# Minibinder design against Bacteroidota lactoylglutathione lyase

The target is lactoylglutathione lyase from Bacteroidota.

Target sequence: METVEFILYVSDQVLSTEFYEKLFNLTPSLNVPGMTEFNLSETVKLGLMPESGISNILCPVMPHPKIAHGIPRCELYLKLTNPADYLERGIQLGGKNISELQARDWGDIVGYIADLDGHVIAFAGNSNS

Starting binder: MSREELIDQGRANLAKLFAQQKPSKQQIERVMAHHFGSFDPEEYEEVEAIFRATIAELEAERAAQ

Computed backbone of the complex, before any changes:
């Protein structure tokens, strides 16, 4: 496996693209109606795809993704040098504050938000940084 | 929106995709899937053929540059 792409299904591609552009201070590597991509690293991409587009592939075998709005099934766990800045920025961009930064039993200091569709994002750093 | 306008919208979006970078096959398929939602499943074979003809033209244009 050389590349991993995490694709979030979103209700509003334009609003979600703006959210992640500003959250990460990144320009999309691809941005057309139907698909937005960001390079998070050399081997990791974040994709944003409208729920309506992916439903044409997954339905009717799978339910339409819109019914899962706000239901936490996974998270983006991001190890960062400045997690407090990202957490504050995500909330200011309209993310839902779930948990402030706090030391966790596994050794990281972690805070959590939900994005515009309820996708959970963890902002993590070392507890002594 | 008419059938022709919806097809033209998809063709324009494919051109936009190719203008940003040389797209992967996965990126092409996801953009096409976005546009298939505007059509009935009976139309998919014909619409896909139109979009794939457009993709072939865009690939040829890139190769000629």
């Amino acid at each position: 496996m050389e590349t991993v792409e995490f694709i979030l299904y979103v209700s509003d591609q334009v609003l979600s693209t703006e959210f992640y552009e500003k959250l990460f201070n990144l320009t999309p590597s691809l941005n057309v109606p139907g698909m937005t991509e960001f390079n998070l690293s050399e081997t990791v991409k974040l994709g944003l795809m409208p729920e309506s587009g992916i439903s044409n592939i997954l339905c009717p075998v799978m339910p339409h993704p819109k019914i899962a709005h706000g239901i936490p099934r996974c998270e983006l766990y991001l190890k960062l040098t400045n997690p407090a800045d990202y957490l504050e920025r995500g909330i200011q961009l309209g993310g839902k504050n779930i948990s402030e930064l706090q030391a966790r039993d596994w050794g990281d200091i972690v805070g959590y938000i939900a994005d515009l569709d309820g996708h959970v994002i963890a902002f993590a750093g070392n507890s002594n940084s | 929106m008419s059938r022709e306008e919806l097809i033209d919208q998809g063709r324009a979006n494919l051109a936009k995709l190719f203008a940003q970078q040389k797209p992967s096959k996965q990126q092409i398929e996801r953009v096409m899937a976005h546009h298939f939602g505007s059509f009935d499943p009976e139309e998919y074979e014909e619409v896909e053929a139109i979009f794939r003809a457009t993709i072939a033209e865009l690939e040829a244009e890139r190769a000629a540059q």

Every structure and binding effect described here is computed, not measured.

## Contacts around target L30, P33 and N56

The first candidate is N13I. In helix 1, binder N13 rests on target P33 and hydrogen-bonds to its backbone. Predicted binding is equivalent to that of the starting design, which remains the parent. Isoleucine keeps the packing, and binder H35 picks up a bond to the P33 backbone, perhaps offsetting the one lost.

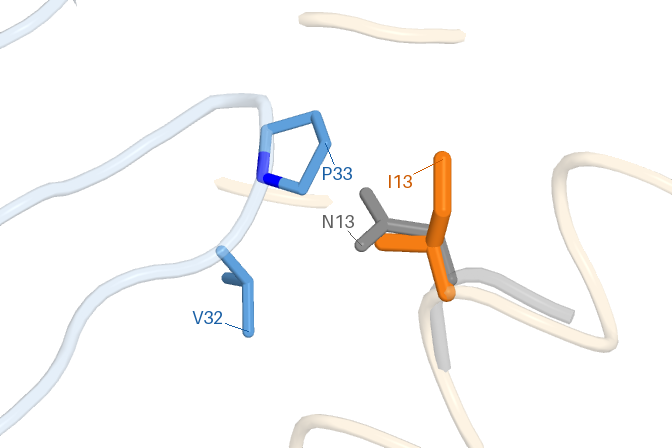
N13I beside target V32 and P33, with the old side chain gray, the new one orange and target residues blue. Here and below, any dashes link polar atoms that lie close in one sampled model; only those that persist from model to model count as bonds in the text.

Q21F alters a binder loop residue that lies against target L30. After this mutation, the binder is expected to lose affinity. The model cannot place it reliably; a rigid ring may fit here less easily than flexible glutamine.

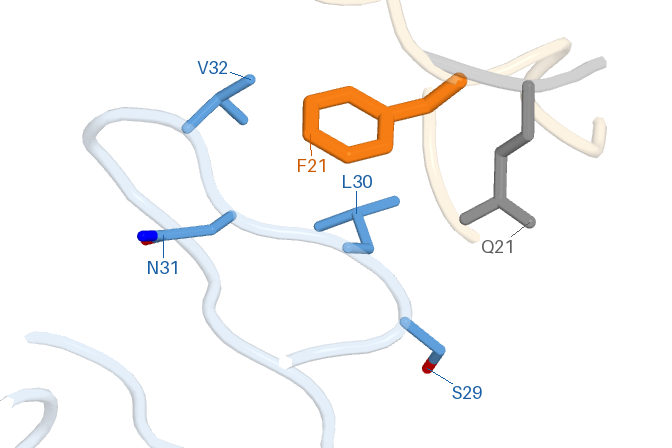
Q21F with target S29, L30, N31 and V32.

Binder A33, in helix 2, touches target I57 and bonds through its backbone to target N56. Should A33V be adopted, the target is predicted to be held more weakly. The pose is uncertain, but valine's branch could crowd this close approach.

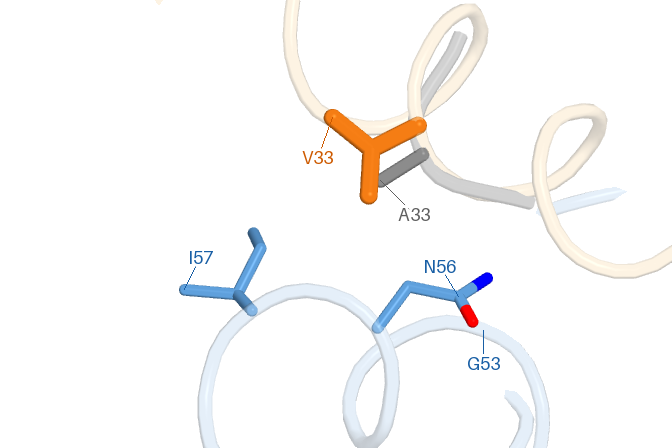
A33V with target G53, N56 and I57.

F36L replaces a helix 2 residue that only grazes target N56. It confers no predicted change in binding and is not kept. Leucine is just as peripheral, so the ring appears dispensable.

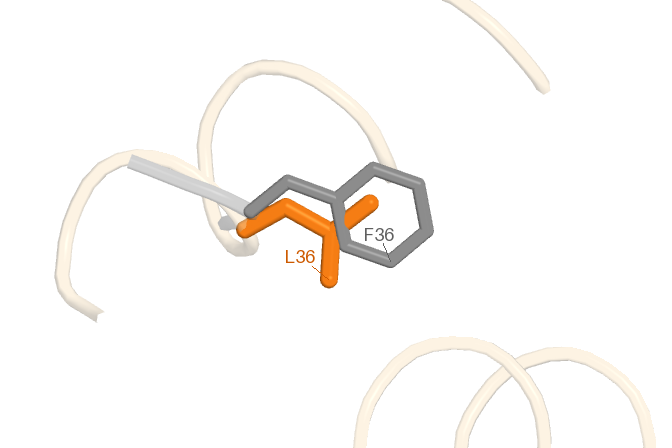
F36L, with no target residue near enough to draw.

L17I changes the helix 1 leucine that sits against target L30 and V32. Its predicted binding is worse than the parent's, with no dependable pose. Since the two side chains are isomers, leucine's shape probably matters as well as its hydrophobicity.

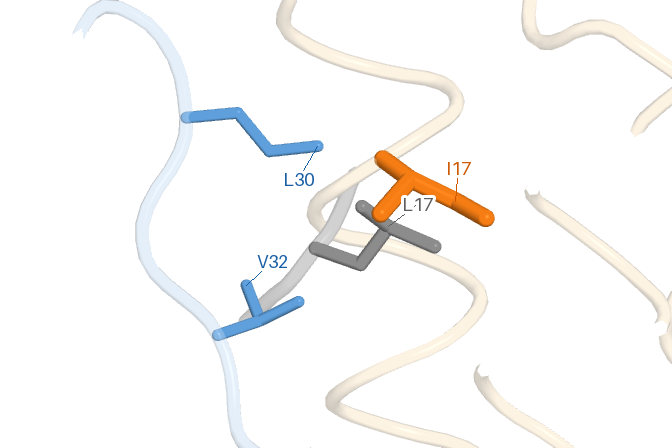
L17I with target L30 and V32.

Binder R30, in helix 2, lies along target M35 and M49. After R30D, the binder is expected to lose affinity, and its placement is unclear. Short, charged aspartate is probably a poor substitute for arginine's long aliphatic stem against methionines.

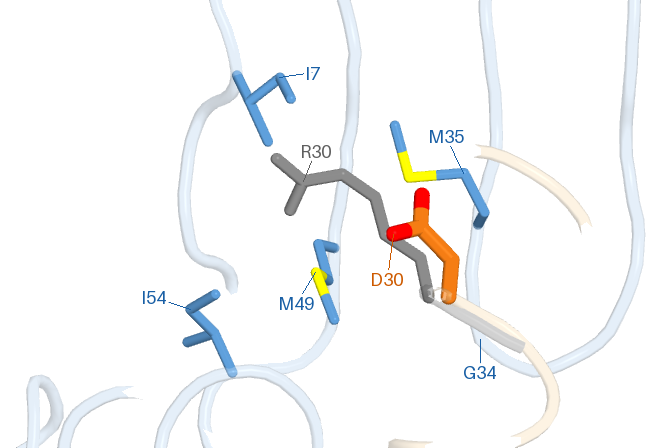
R30D overlaid on the parent's pose, with target I7, G34, M35, M49 and I54.

## Helix 2 and the L30 patch

V31T+A33G changes binder V31, which brushes target V32 and P33, and binder A33, which meets target N56 and I57. Should the pair be adopted, a weaker hold is predicted. No reliable complex emerges. Threonine adds polarity, while glycine removes a methyl group and can loosen a helix; either could be responsible.

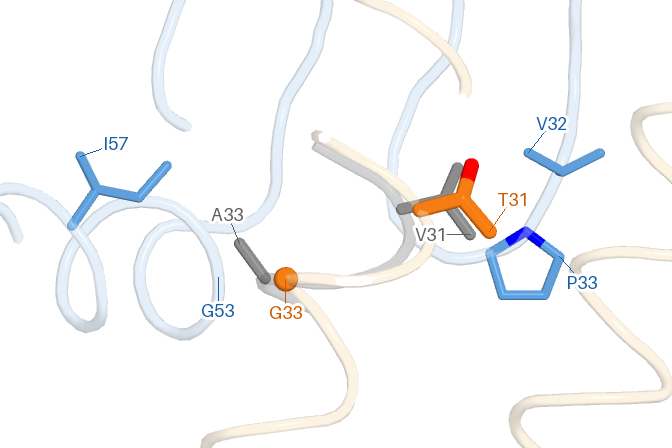
V31T+A33G overlaid on the parent's pose, with target V32, P33, G53 and I57.

L17F+Q26K replaces the binder leucine on target L30 and V32, plus a helix 2 glutamine that skims target E5 and I7. The pair confers diminished predicted binding and an uncertain pose. A shape requirement at binder position 17 would fit both this result and L17I, although Q26K may contribute.

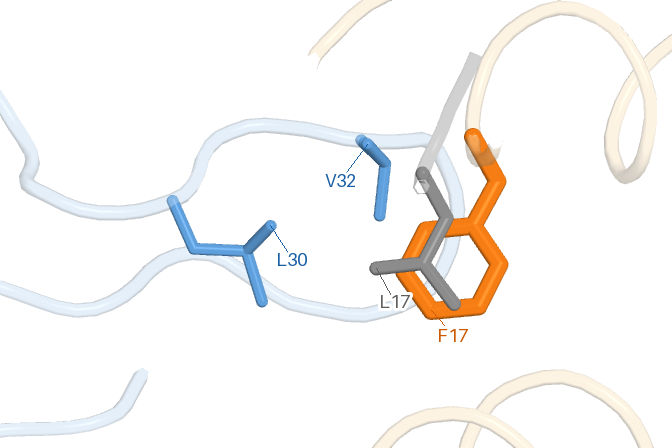
L17F with target L30 and V32.

In H34R+E48K, binder H34 in helix 2 starts against target P33 and G34, while binder E48 in helix 3 has no lasting contact. Predicted binding is worse than the parent's, and the pose is unresolved. Arginine's length or the added positive charge may be unwelcome, but the mutations cannot be separated.

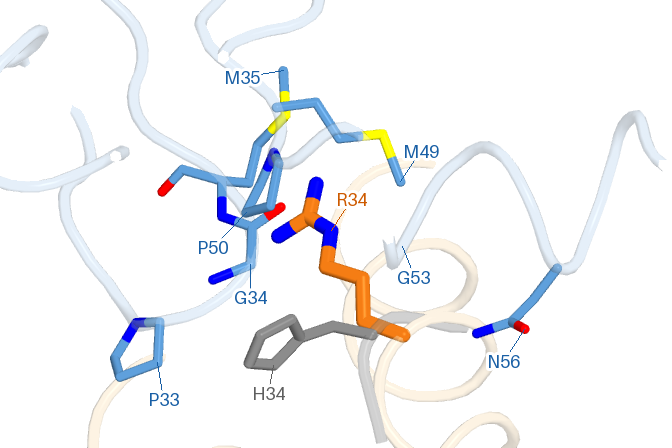
H34R overlaid on the parent's pose, with target P33, G34, M35, M49, P50, G53 and N56.

Q20F+Q21N changes two binder glutamines that touch target L30; Q20 also bonds to the backbone of target N31. After both mutations, affinity is expected to fall. The pose is doubtful. Phenylalanine cannot make that side-chain bond and asparagine has less reach, so either might explain the loss.

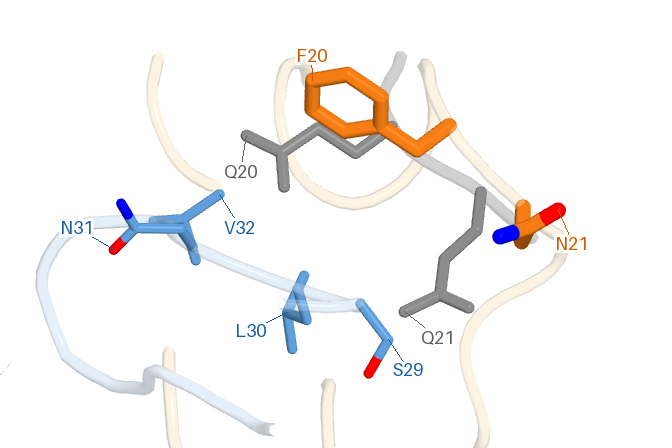
Q20F+Q21N with target S29, L30, N31 and V32.

A33R puts a long, charged side chain where the binder's alanine meets target N56 and I57. Should it be adopted, the target is predicted to be held more weakly. The model settles on no placement, and arginine may simply lack room.

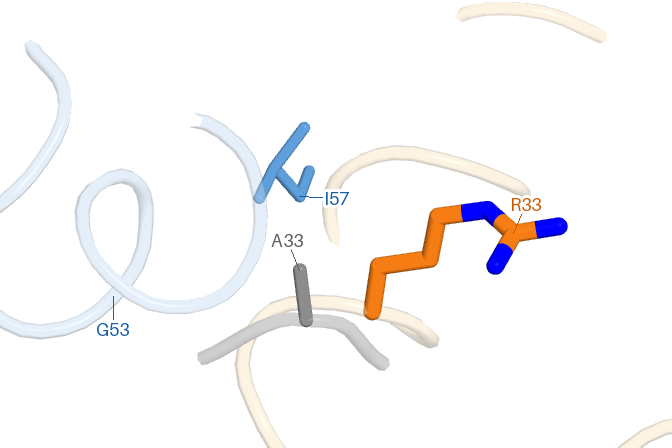
A33R with target G53 and I57.

A33Y puts an aromatic ring at the same site beside target I57. It confers diminished predicted binding, again without a trustworthy pose. Valine, arginine and tyrosine differ chemically but all exceed alanine in size, which points to a steric limit.

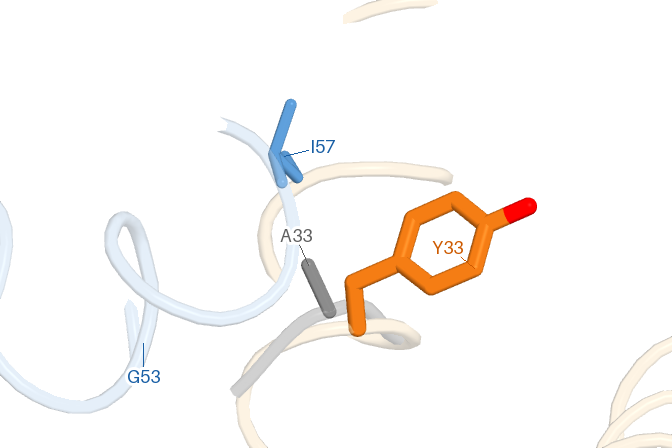
A33Y with target G53 and I57.

## The target stretch from S29 to P33, and binder helix 2

K16L+H35Q changes binder K16, which lies on target V32 from helix 1, and binder H35, a helix 2 residue with no stable contact in the parent. Predicted binding is better, and this candidate becomes the parent. L16 keeps the V32 contact without a charge, and Q35 bonds to the target P33 backbone as binder N13 gives up its bond there. Binder V31 and H34 gain packing on target V32 and P50, respectively. Either mutation could supply the benefit.

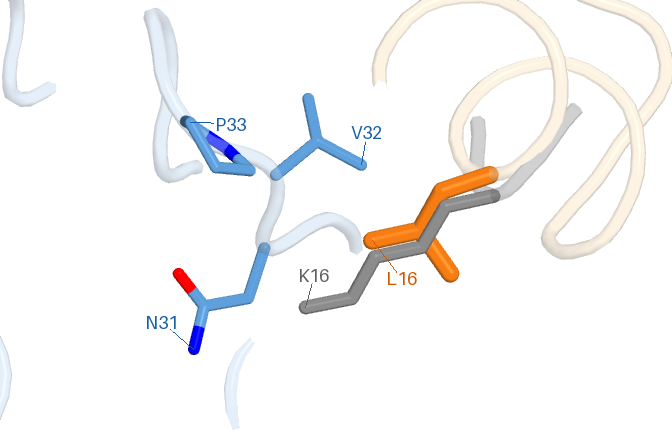
K16L with target N31, V32 and P33.

A33V+F36W enlarges both the binder alanine at target N56 and I57 and the phenylalanine that grazes N56. After these mutations, a large loss of affinity is expected relative to the new parent. No pose is dependable. A33V was already unfavorable alone, and tryptophan may add crowding, though its share is unknown.

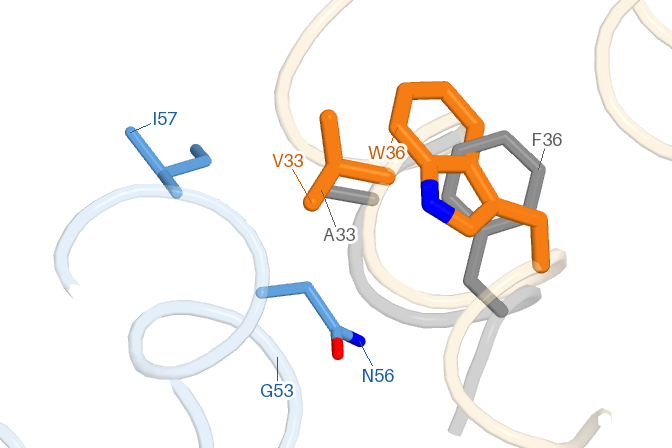
A33V+F36W overlaid on the parent's pose, with target G53, N56 and I57.

Q20E changes the binder amide that rests on target L30 and bonds to the target N31 backbone. Should it be adopted, a weaker hold is predicted. Glutamate loses both contacts and only brushes target S29. It resembles glutamine in shape but cannot donate a hydrogen bond, which may be what this site needs.

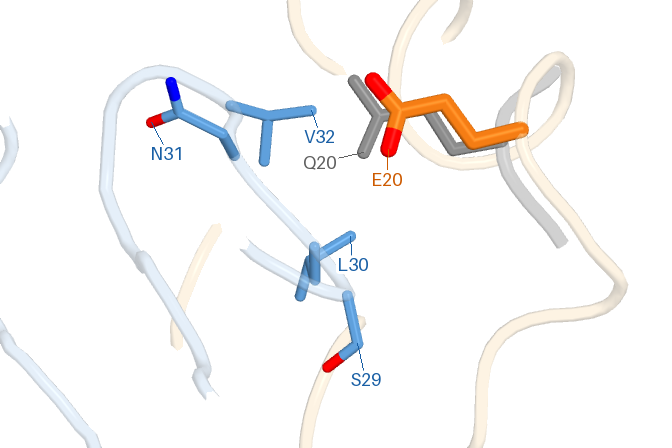
Q20E with target S29, L30, N31 and V32.

## The target helix from S52 to I57, and V32

H34E replaces the binder histidine that now touches target P33, G34 and P50. It confers improved predicted binding and joins the parent. Glutamate retains that packing and adds hydrogen bonds to target S52 and the backbone of target G53. These residues begin a helix, where unpaired backbone NH groups often welcome a carboxylate, a likely reason for the gain.

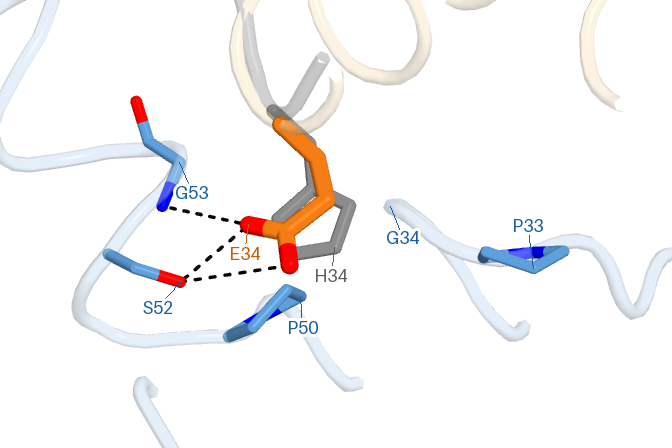
H34E with target P33, G34, P50, S52 and G53.

L16A shortens the binder side chain on target V32. Predicted binding is equivalent to the parent's, and leucine stays. Alanine hardly reaches V32, and binder Q21 loses its packing on target L30. Leucine's bulk thus seems inessential, so the earlier paired gain may owe more to Q35 or to removing lysine.

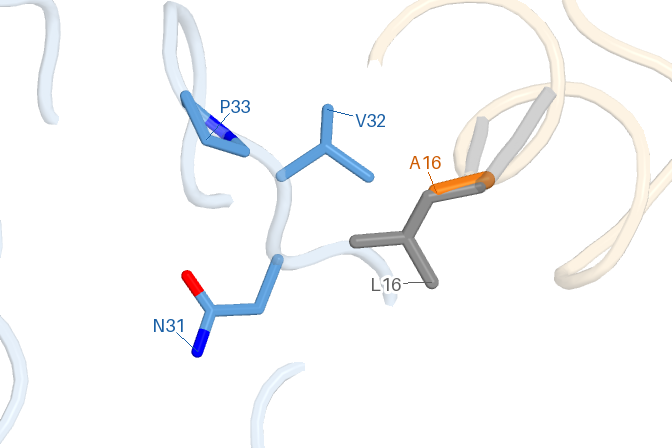
L16A with target N31, V32 and P33.

G37S adds a side chain to a helix 2 glycine in slight contact with target N56. After this mutation, the binder is expected to gain affinity, and the candidate becomes the parent. Serine hydrogen-bonds to N56, while binder E34 replaces binder A33 in packing on target G53. The new bond probably helps, and serine may also steady the helix.

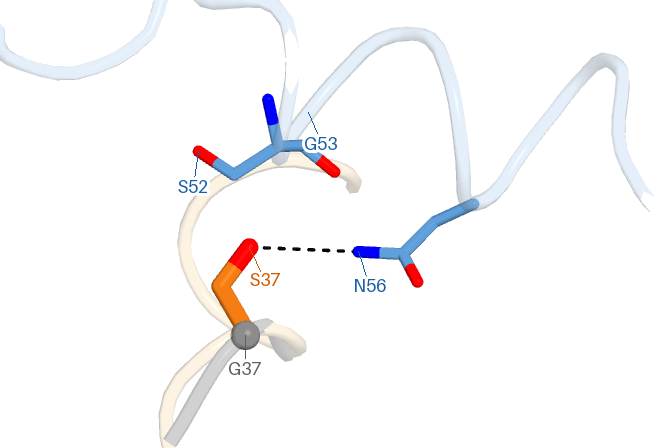
G37S with target S52, G53 and N56.

## What the target asks of a binder

The best design carries K16L+H34E+H35Q+G37S. Its predicted binding is far better than the starting design's, and its interface is modelled with confidence.

Final binder: MSREELIDQGRANLALLFAQQKPSKQQIERVMAEQFSSFDPEEYEEVEAIFRATIAELEAERAAQ

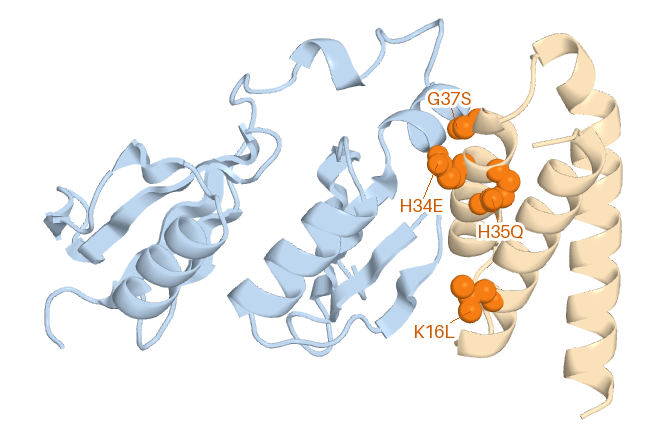
The final complex, with the target pale blue, the binder pale orange and side chains that differ from the start as orange spheres.

At target L30 and V32, the predictions favor leucine at binder position 17 and glutamines at 20 and 21, which combine packing with bonds to the target N31 and S29 backbones. Binder Q27 also contacts target L30 and E37, though it was never varied. The long side chain of binder R30 covers target I7, M35 and M49.

Along the target helix, they favor a small alanine at binder position 33 against I57, glutamate at 34 for S52 and G53, and serine at 37 for N56. Binder Y44, also never varied, bonds to N56 in the final model. Binder Q35 bonds to the target P33 backbone, but its benefit was seen only together with K16L.

The predictions argue against larger residues at binder position 33, acids at 20 or 30, isoleucine at 17 and phenylalanine at 21. Binder positions 13, 16 and 36 look more forgiving, accepting isoleucine, alanine and leucine, respectively, with little predicted change.